# Mutational analysis of a minibinder against CutA

The target is the bacterial divalent-cation tolerance protein CutA.

Target sequence: MDPLIVFCNFPDAASASTAAEAVVAAQLAACVNILPESSSVYRWEGKVVREREVPVLIKTTSDRYTALEARLRELNPAQVPEIIAVPVWSGLPAYLQWLAGSTRPVEKP

Starting binder sequence: GELSVEEQFEARLAELLRRRVVLRAAERRSPAMVFAMRFRGRTYYAPDPPEGRRLFALYRELYNERRAARR

A model of the two together, with the target as the first chain:
Amino acid sequence: MDPLIVFCNFPDAASASTAAEAVVAAQLAACVNILPESSSVYRWEGKVVREREVPVLIKTTSDRYTALEARLRELNPAQVPEIIAVPVWSGLPAYLQWLAGSTRPVEKP
Amino acid sequence: GELSVEEQFEARLAELLRRRVVLRAAERRSPAMVFAMRFRGRTYYAPDPPEGRRLFALYRELYNERRAARR
């Protein structure tokens, strides 16, 4: 399993916050950074449009990504939400060990 | 007549608020409240069980209609 940073945008701070709590509680992510509201600029149907969104940075591992993606799609109201991942090139070993330990699937009796 | 997506959402939201399935921001007390919805300047929270999930599906339709109108 490899560490990942997953980028996702939410329409507002409330939806970002509830989603962050849900995915951390489910151990789909070790940590979610909820960033200040930003402007997204992109082309849509031949026009340049601007939208206010709340970006999140999600720290997880490759073995949890598919489940995380599915959950984010359920929690984000957008039909095609931004969900993209990059591998962590390098990191503090103790932090990466904590990250891996925090994203283990939940064990049930 | 037929109800718009917004009218359908509002009616269902009102019903679920009366039954305390959906909570307002000031009433939110549980991590089970995983869906957040913005409607007419207020935030509402719904749980993952089927009724909350179905309300969020309506919200998704409304959200995406509004987003398309803004684009």

All structures and binding effects described here are computed predictions, not measurements.

## 1. M33Q, R38Y, N64Y

These mutations are predicted to leave the binder's hold on the target far looser than that of the starting design, the initial running best. No reliable pose emerges. Originally, binder M33 grazes target T18, strand residue R38 rests against target D12, and helix residue N64 hydrogen-bonds to the backbone of target P77 and Q79. Tyrosine may be too bulky to replace that small amide, although no mutation is isolated.

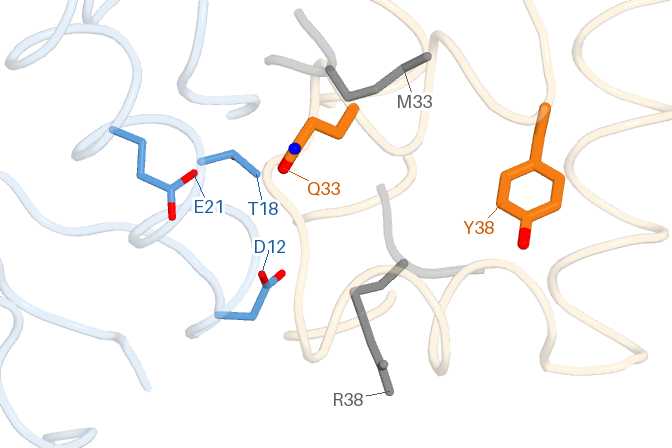
R38Y and M33Q laid onto the earlier pose near target D12, T18 and E21, with old side chains gray, new ones orange and target residues blue. In every panel, a dashed line is a polar contact in that particular model; the text counts only contacts that most of the models share.

## 2. L23R, D48E

The L23R/D48E variant is expected to associate more readily and becomes the running best. Binder loop position 23 makes no stable contact either way. At loop position 48, glutamate keeps the salt bridge to target R71, though it also approaches the like charge of target E74. Its extra reach may suit the bridge, but L23R could also contribute.

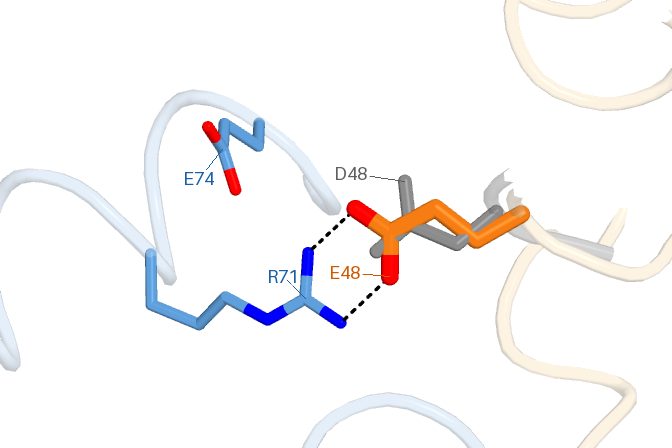
D48E with target R71 and E74.

## 3. F35Y, F56I

Relative to the running best, F35Y with F56I probably binds worse in the model and is dropped. Binder strand position 35 still lies against target L75. In the second helix, F56 covers target L75, N76 and P77, whereas isoleucine makes no lasting contact, and binder V34 also loses L75. A short, branched side chain apparently cannot span the ring's distance.

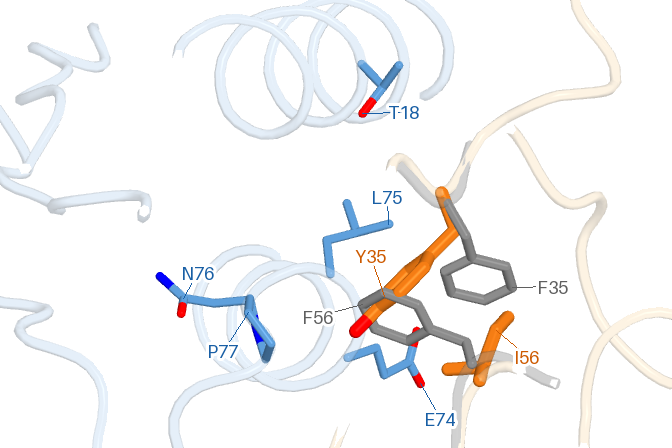
F35Y and F56I with target T18, E74, L75, N76 and P77.

## 4. R28E, V34T, T43E, E48Q

This set is predicted to loosen the hold greatly, yields no dependable pose and is discarded. In the running best, binder R28 has no stable contact and T43 skims target A14. Loop residue V34 hydrogen-bonds through its backbone to target T18 and touches target L75. Threonine makes that contact more polar, while glutamine at 48 removes the charge paired with target R71; either could matter.

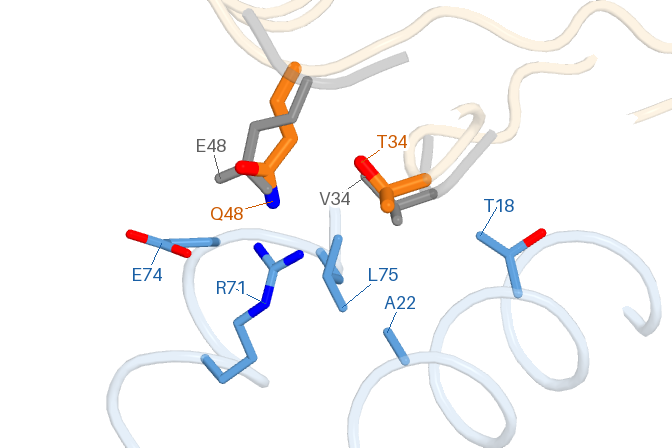
V34T and E48Q with target T18, A22, R71, E74 and L75.

## 5. R12L, P31A, M33F

This variant is computed to associate more readily than the running best and replaces it. Binder positions 12, in the first helix, and 31, in a loop, have no persistent target contact before or after. F33 grazes target T18 as methionine did, and binder F56 loses target N76. The contacts do not explain the gain.

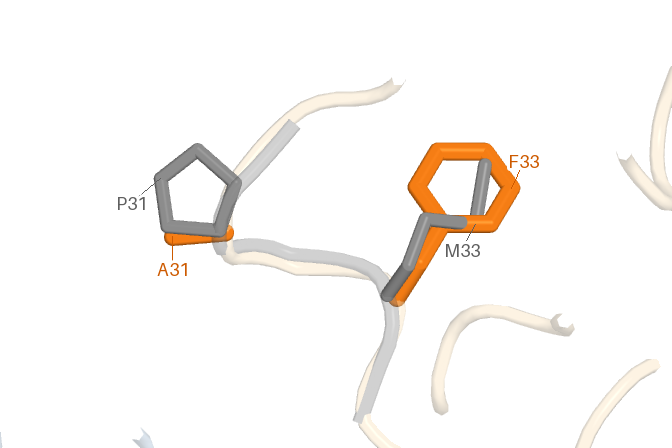
M33F and P31A, with no target residue near enough to draw.

## 6. E48D, A57E, E65Q

Relative to the running best, these mutations are predicted to bind worse and are not kept. Binder helix positions 57 and 65 stay out of steady contact. D48 retains the bridge to target R71 and avoids target E74, while binder V34 gains target A22 and binder R53 pairs with E74. These seemingly helpful changes leave the decline unexplained, though it agrees with design 2 in suggesting glutamate at 48.

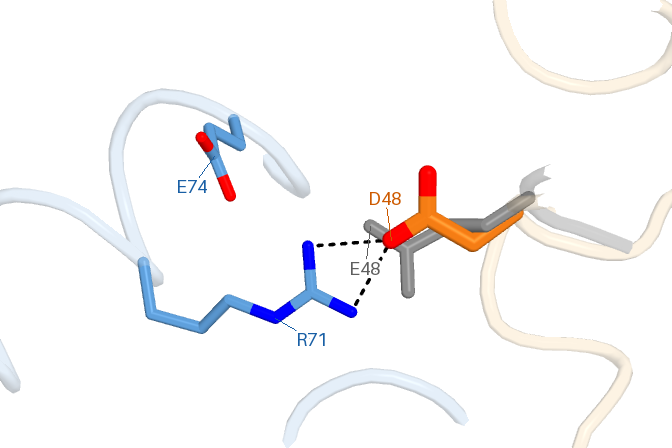
E48D with target R71 and E74.

## 7. A25G, A26G, F33Y, P49S

These mutations tighten the predicted hold and are carried forward as the running best. All lie in binder loops. Positions 25, 26 and 49 make no stable target contact, and Y33 only brushes target T18, like phenylalanine before it. Added loop flexibility might help, but the contacts offer no explanation.

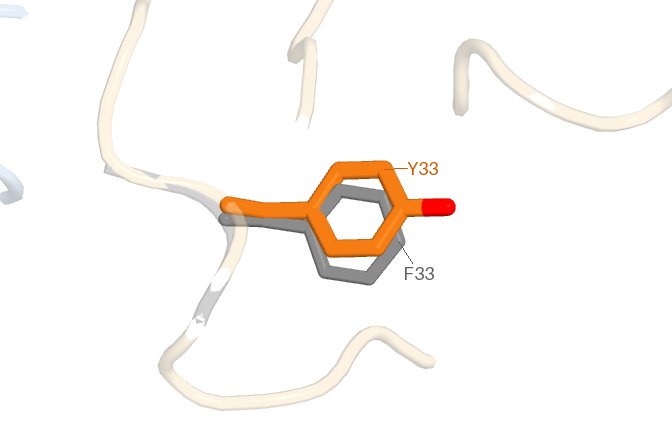
F33Y, with no target residue within drawing range.

## 8. F56M, R60A, N64F, R71E

This variant is expected to associate far less readily than the running best and is rejected, with no credible pose. Beyond the F56 ring and N64 amide, it removes binder R60, which hydrogen-bonds to the backbone of target R73, E74 and N76. It also reverses the charge of the binder's terminal R71, which hydrogen-bonds to target Y42 and lies against target W44 and V49. The losses cannot be separated.

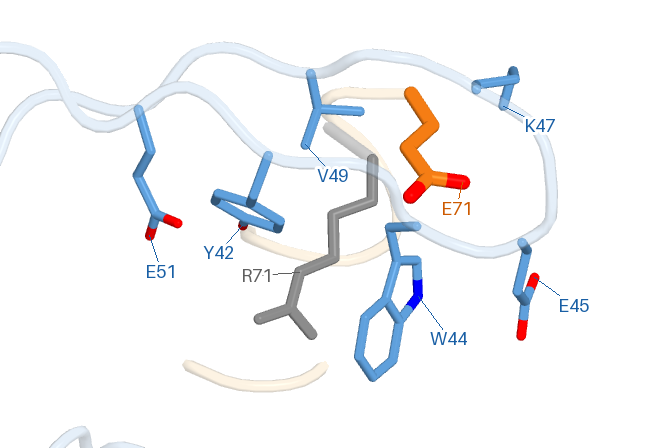
Binder R71E laid onto the earlier pose, with target Y42, W44, E45, K47, V49 and E51.

## 9. V34W, E48D, R60N

Relative to the running best, this combination is modelled to bind much worse and is set aside. The pose shifts, and binder Y45 loses target A14. Bulky W34 only skims target T18 and L75, without the backbone hydrogen bond, while D48 keeps its salt bridge. Binder N60 still touches target P77 but seems too short for arginine's hydrogen bonds to the target backbone.

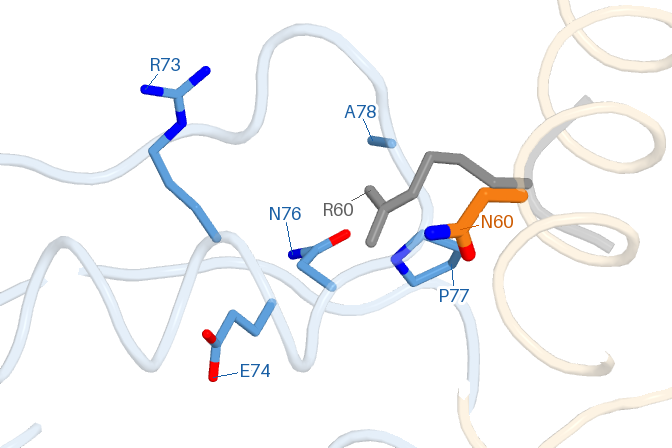
R60N with target R73, E74, N76, P77 and A78.

## 10. F56Y, N64K, R71Y

These mutations leave the predicted hold looser, so the running best stands. Binder Y56 keeps target P77 and hydrogen-bonds to the target L75 backbone. K64 touches target Q79 but lacks asparagine's hydrogen bonds. Y71 stays against target W44 and V49, exchanging bonds to target Y42 and K47 for one to target E51. Binder R67 gains Y42 but loses its salt bridge to target E53, and binder R60 loses target E74. The new bonds apparently do not compensate.

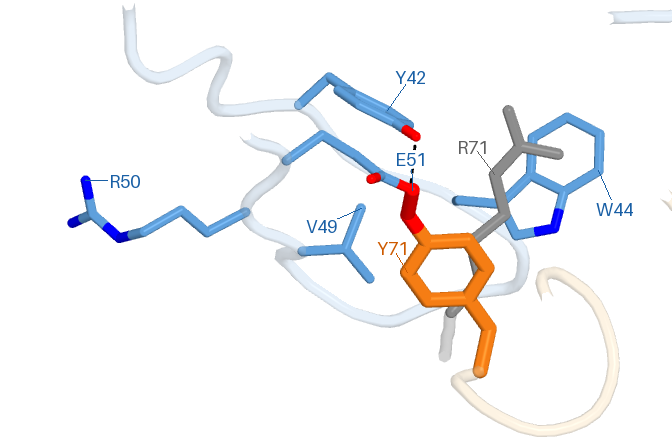
Binder R71Y with target Y42, W44, V49, R50 and E51.

## 11. Y33N, E48Y, Y63W

This variant is computed to associate much less readily than the running best and is abandoned without a trustworthy pose. Binder Y33 has little contact to lose, but E48Y forfeits the charge facing target R71. Helix residue Y63 sits against target P11, P77 and A78, where the larger tryptophan may not fit.

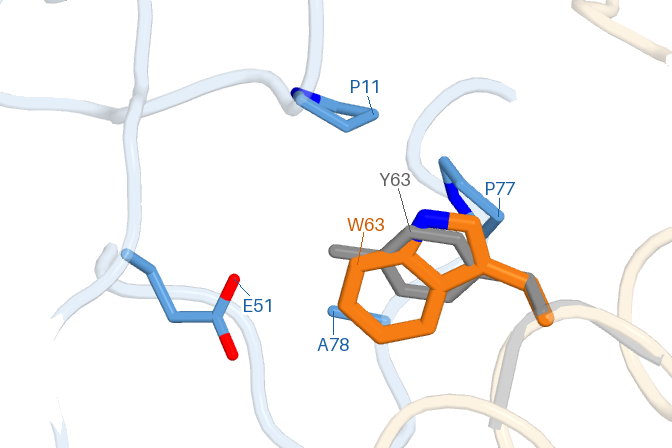
Y63W with target P11, E51, P77 and A78.

## 12. F35E, R60Y

Relative to the running best, this pair is predicted to bind far worse and is not retained. No pose is assigned with confidence. F35E puts a charge where the binder meets nonpolar target L75, and tyrosine at 60 lacks arginine's multiple hydrogen-bond donors. Either could be disruptive.

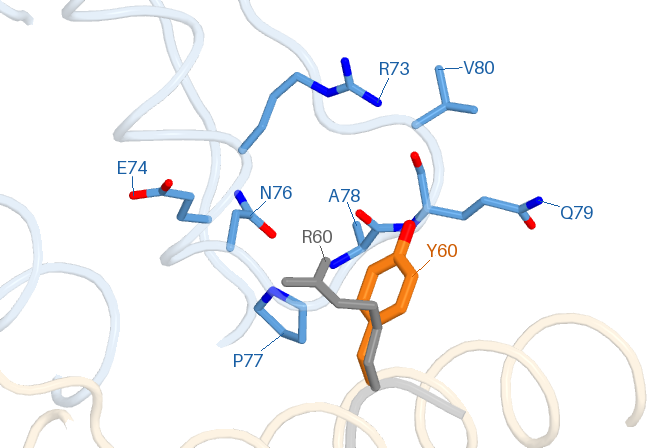
R60Y laid onto the earlier pose, with target R73, E74 and N76 through V80.

## 13. E48M, R71S

These mutations greatly loosen the modelled hold, leaving the running best unchanged. Binder M48 touches target L75 instead of pairing with target R71. Binder S71 contacts only target K47, giving up target Y42, W44 and V49. Binder R53 gains a bridge to target E74, while binder R67 gains Y42 but loses its bridge to target E53. Serine is probably too small to cover the aromatic patch.

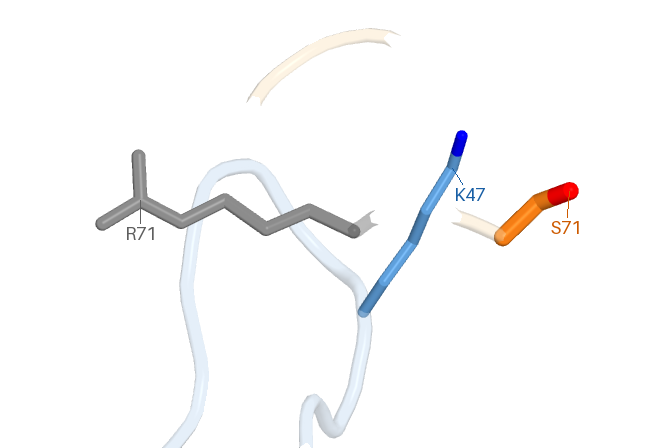
Binder R71S with target K47, the old binder laid onto the new pose.

## 14. E48A, R67A

The double-alanine variant is expected to associate far less readily than the running best and is discarded. Neither alanine keeps a stable contact. Binder position 48 loses target R71, helix position 67 loses its salt bridges to target E51 and E53, and binder N64 slips off target A78. Charge pairing appears important, though the two sites are not tested separately.

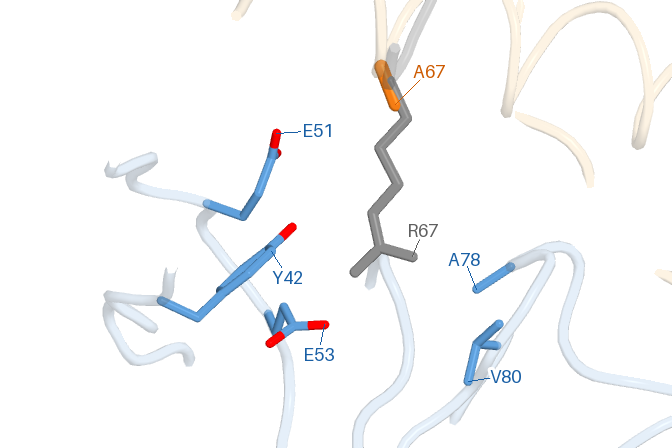
R67A with target Y42, E51, E53, A78 and V80.

## 15. F35M, R38Q, F56L

Relative to the running best, this set probably binds much worse in the model and is dropped. Binder M35 spreads over target L75, N76 and P77, and Q38 adds a hydrogen bond to target D12. However, L56 falls out of contact, as isoleucine did. Binder V34 loses target T18 and L75, and binder Y45 loses target A14, suggesting that the strand region seats less well.

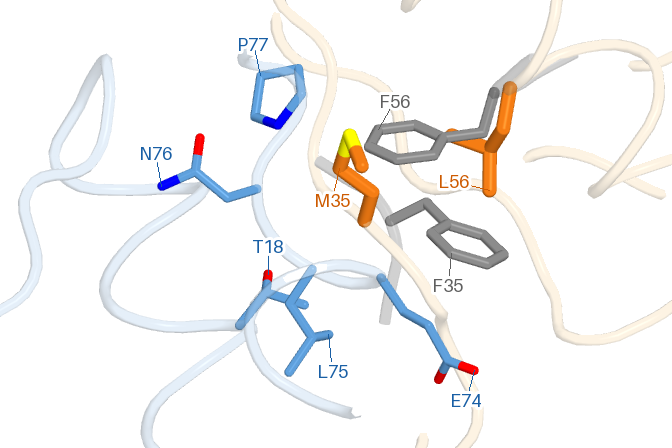
F35M and F56L with target T18, E74, L75, N76 and P77.

## 16. Y33F, F35Y, Y45E

These mutations leave the predicted hold far looser than that of the running best and are rejected. Contacts at binder positions 33 and 35 are unchanged. On the second strand, E45 keeps target T18 but loses target A14, plausibly because a carboxylate suits this small nonpolar surface poorly. F35Y, also present in design 3, may share responsibility.

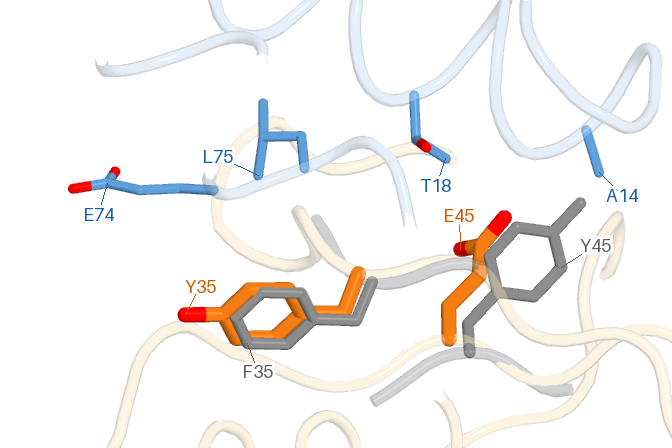
F35Y and Y45E with target A14, T18, E74 and L75.

## Final design and interface preferences

Design 7 is the best overall and is predicted to bind far better than the start, with a confidently modelled interface. It carries R12L, L23R, A25G, A26G, P31A, M33Y, D48E and P49S.

Final binder sequence: GELSVEEQFEALLAELLRRRVVRRGGERRSAAYVFAMRFRGRTYYAPESPEGRRLFALYRELYNERRAARR

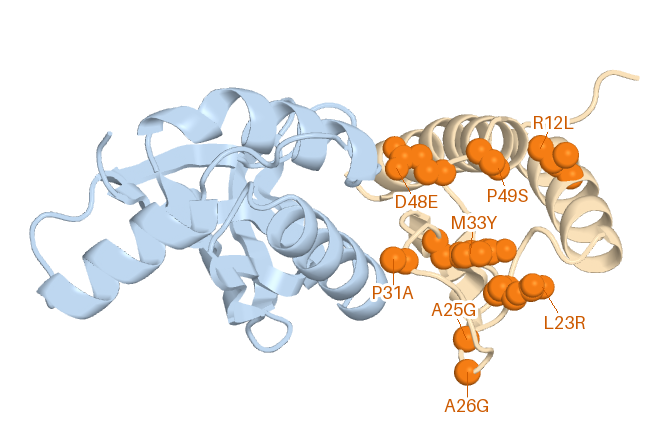
The final complex, with the target pale blue, the binder pale orange and side chains that differ from the start as orange spheres.

Because mutations come in groups, preferences at single positions are inferences. The predictions favor nonpolar or aromatic side chains at binder V34, F35, A36 and Y45, against target A14, S15, T18 and L75. Around target P77 they favor the rings of binder F56, Y59 and Y63, with R60 and N64 hydrogen-bonding to the target backbone. They also favor complementary charge: binder E48 opposite target R71, binder R67 opposite target E51 and E53, and binder R70 beside E51. The long side chain of binder R71 suits target Y42, W44 and V49.

The predictions disfavor acids at binder positions 35 and 45, aliphatic residues at 56, extra bulk at 34, 63 and 64, neutral residues at 48, and replacement of the arginines at 60, 67 and 71. The favored designs preserve these contacts and vary mainly the residues that scarcely meet the target.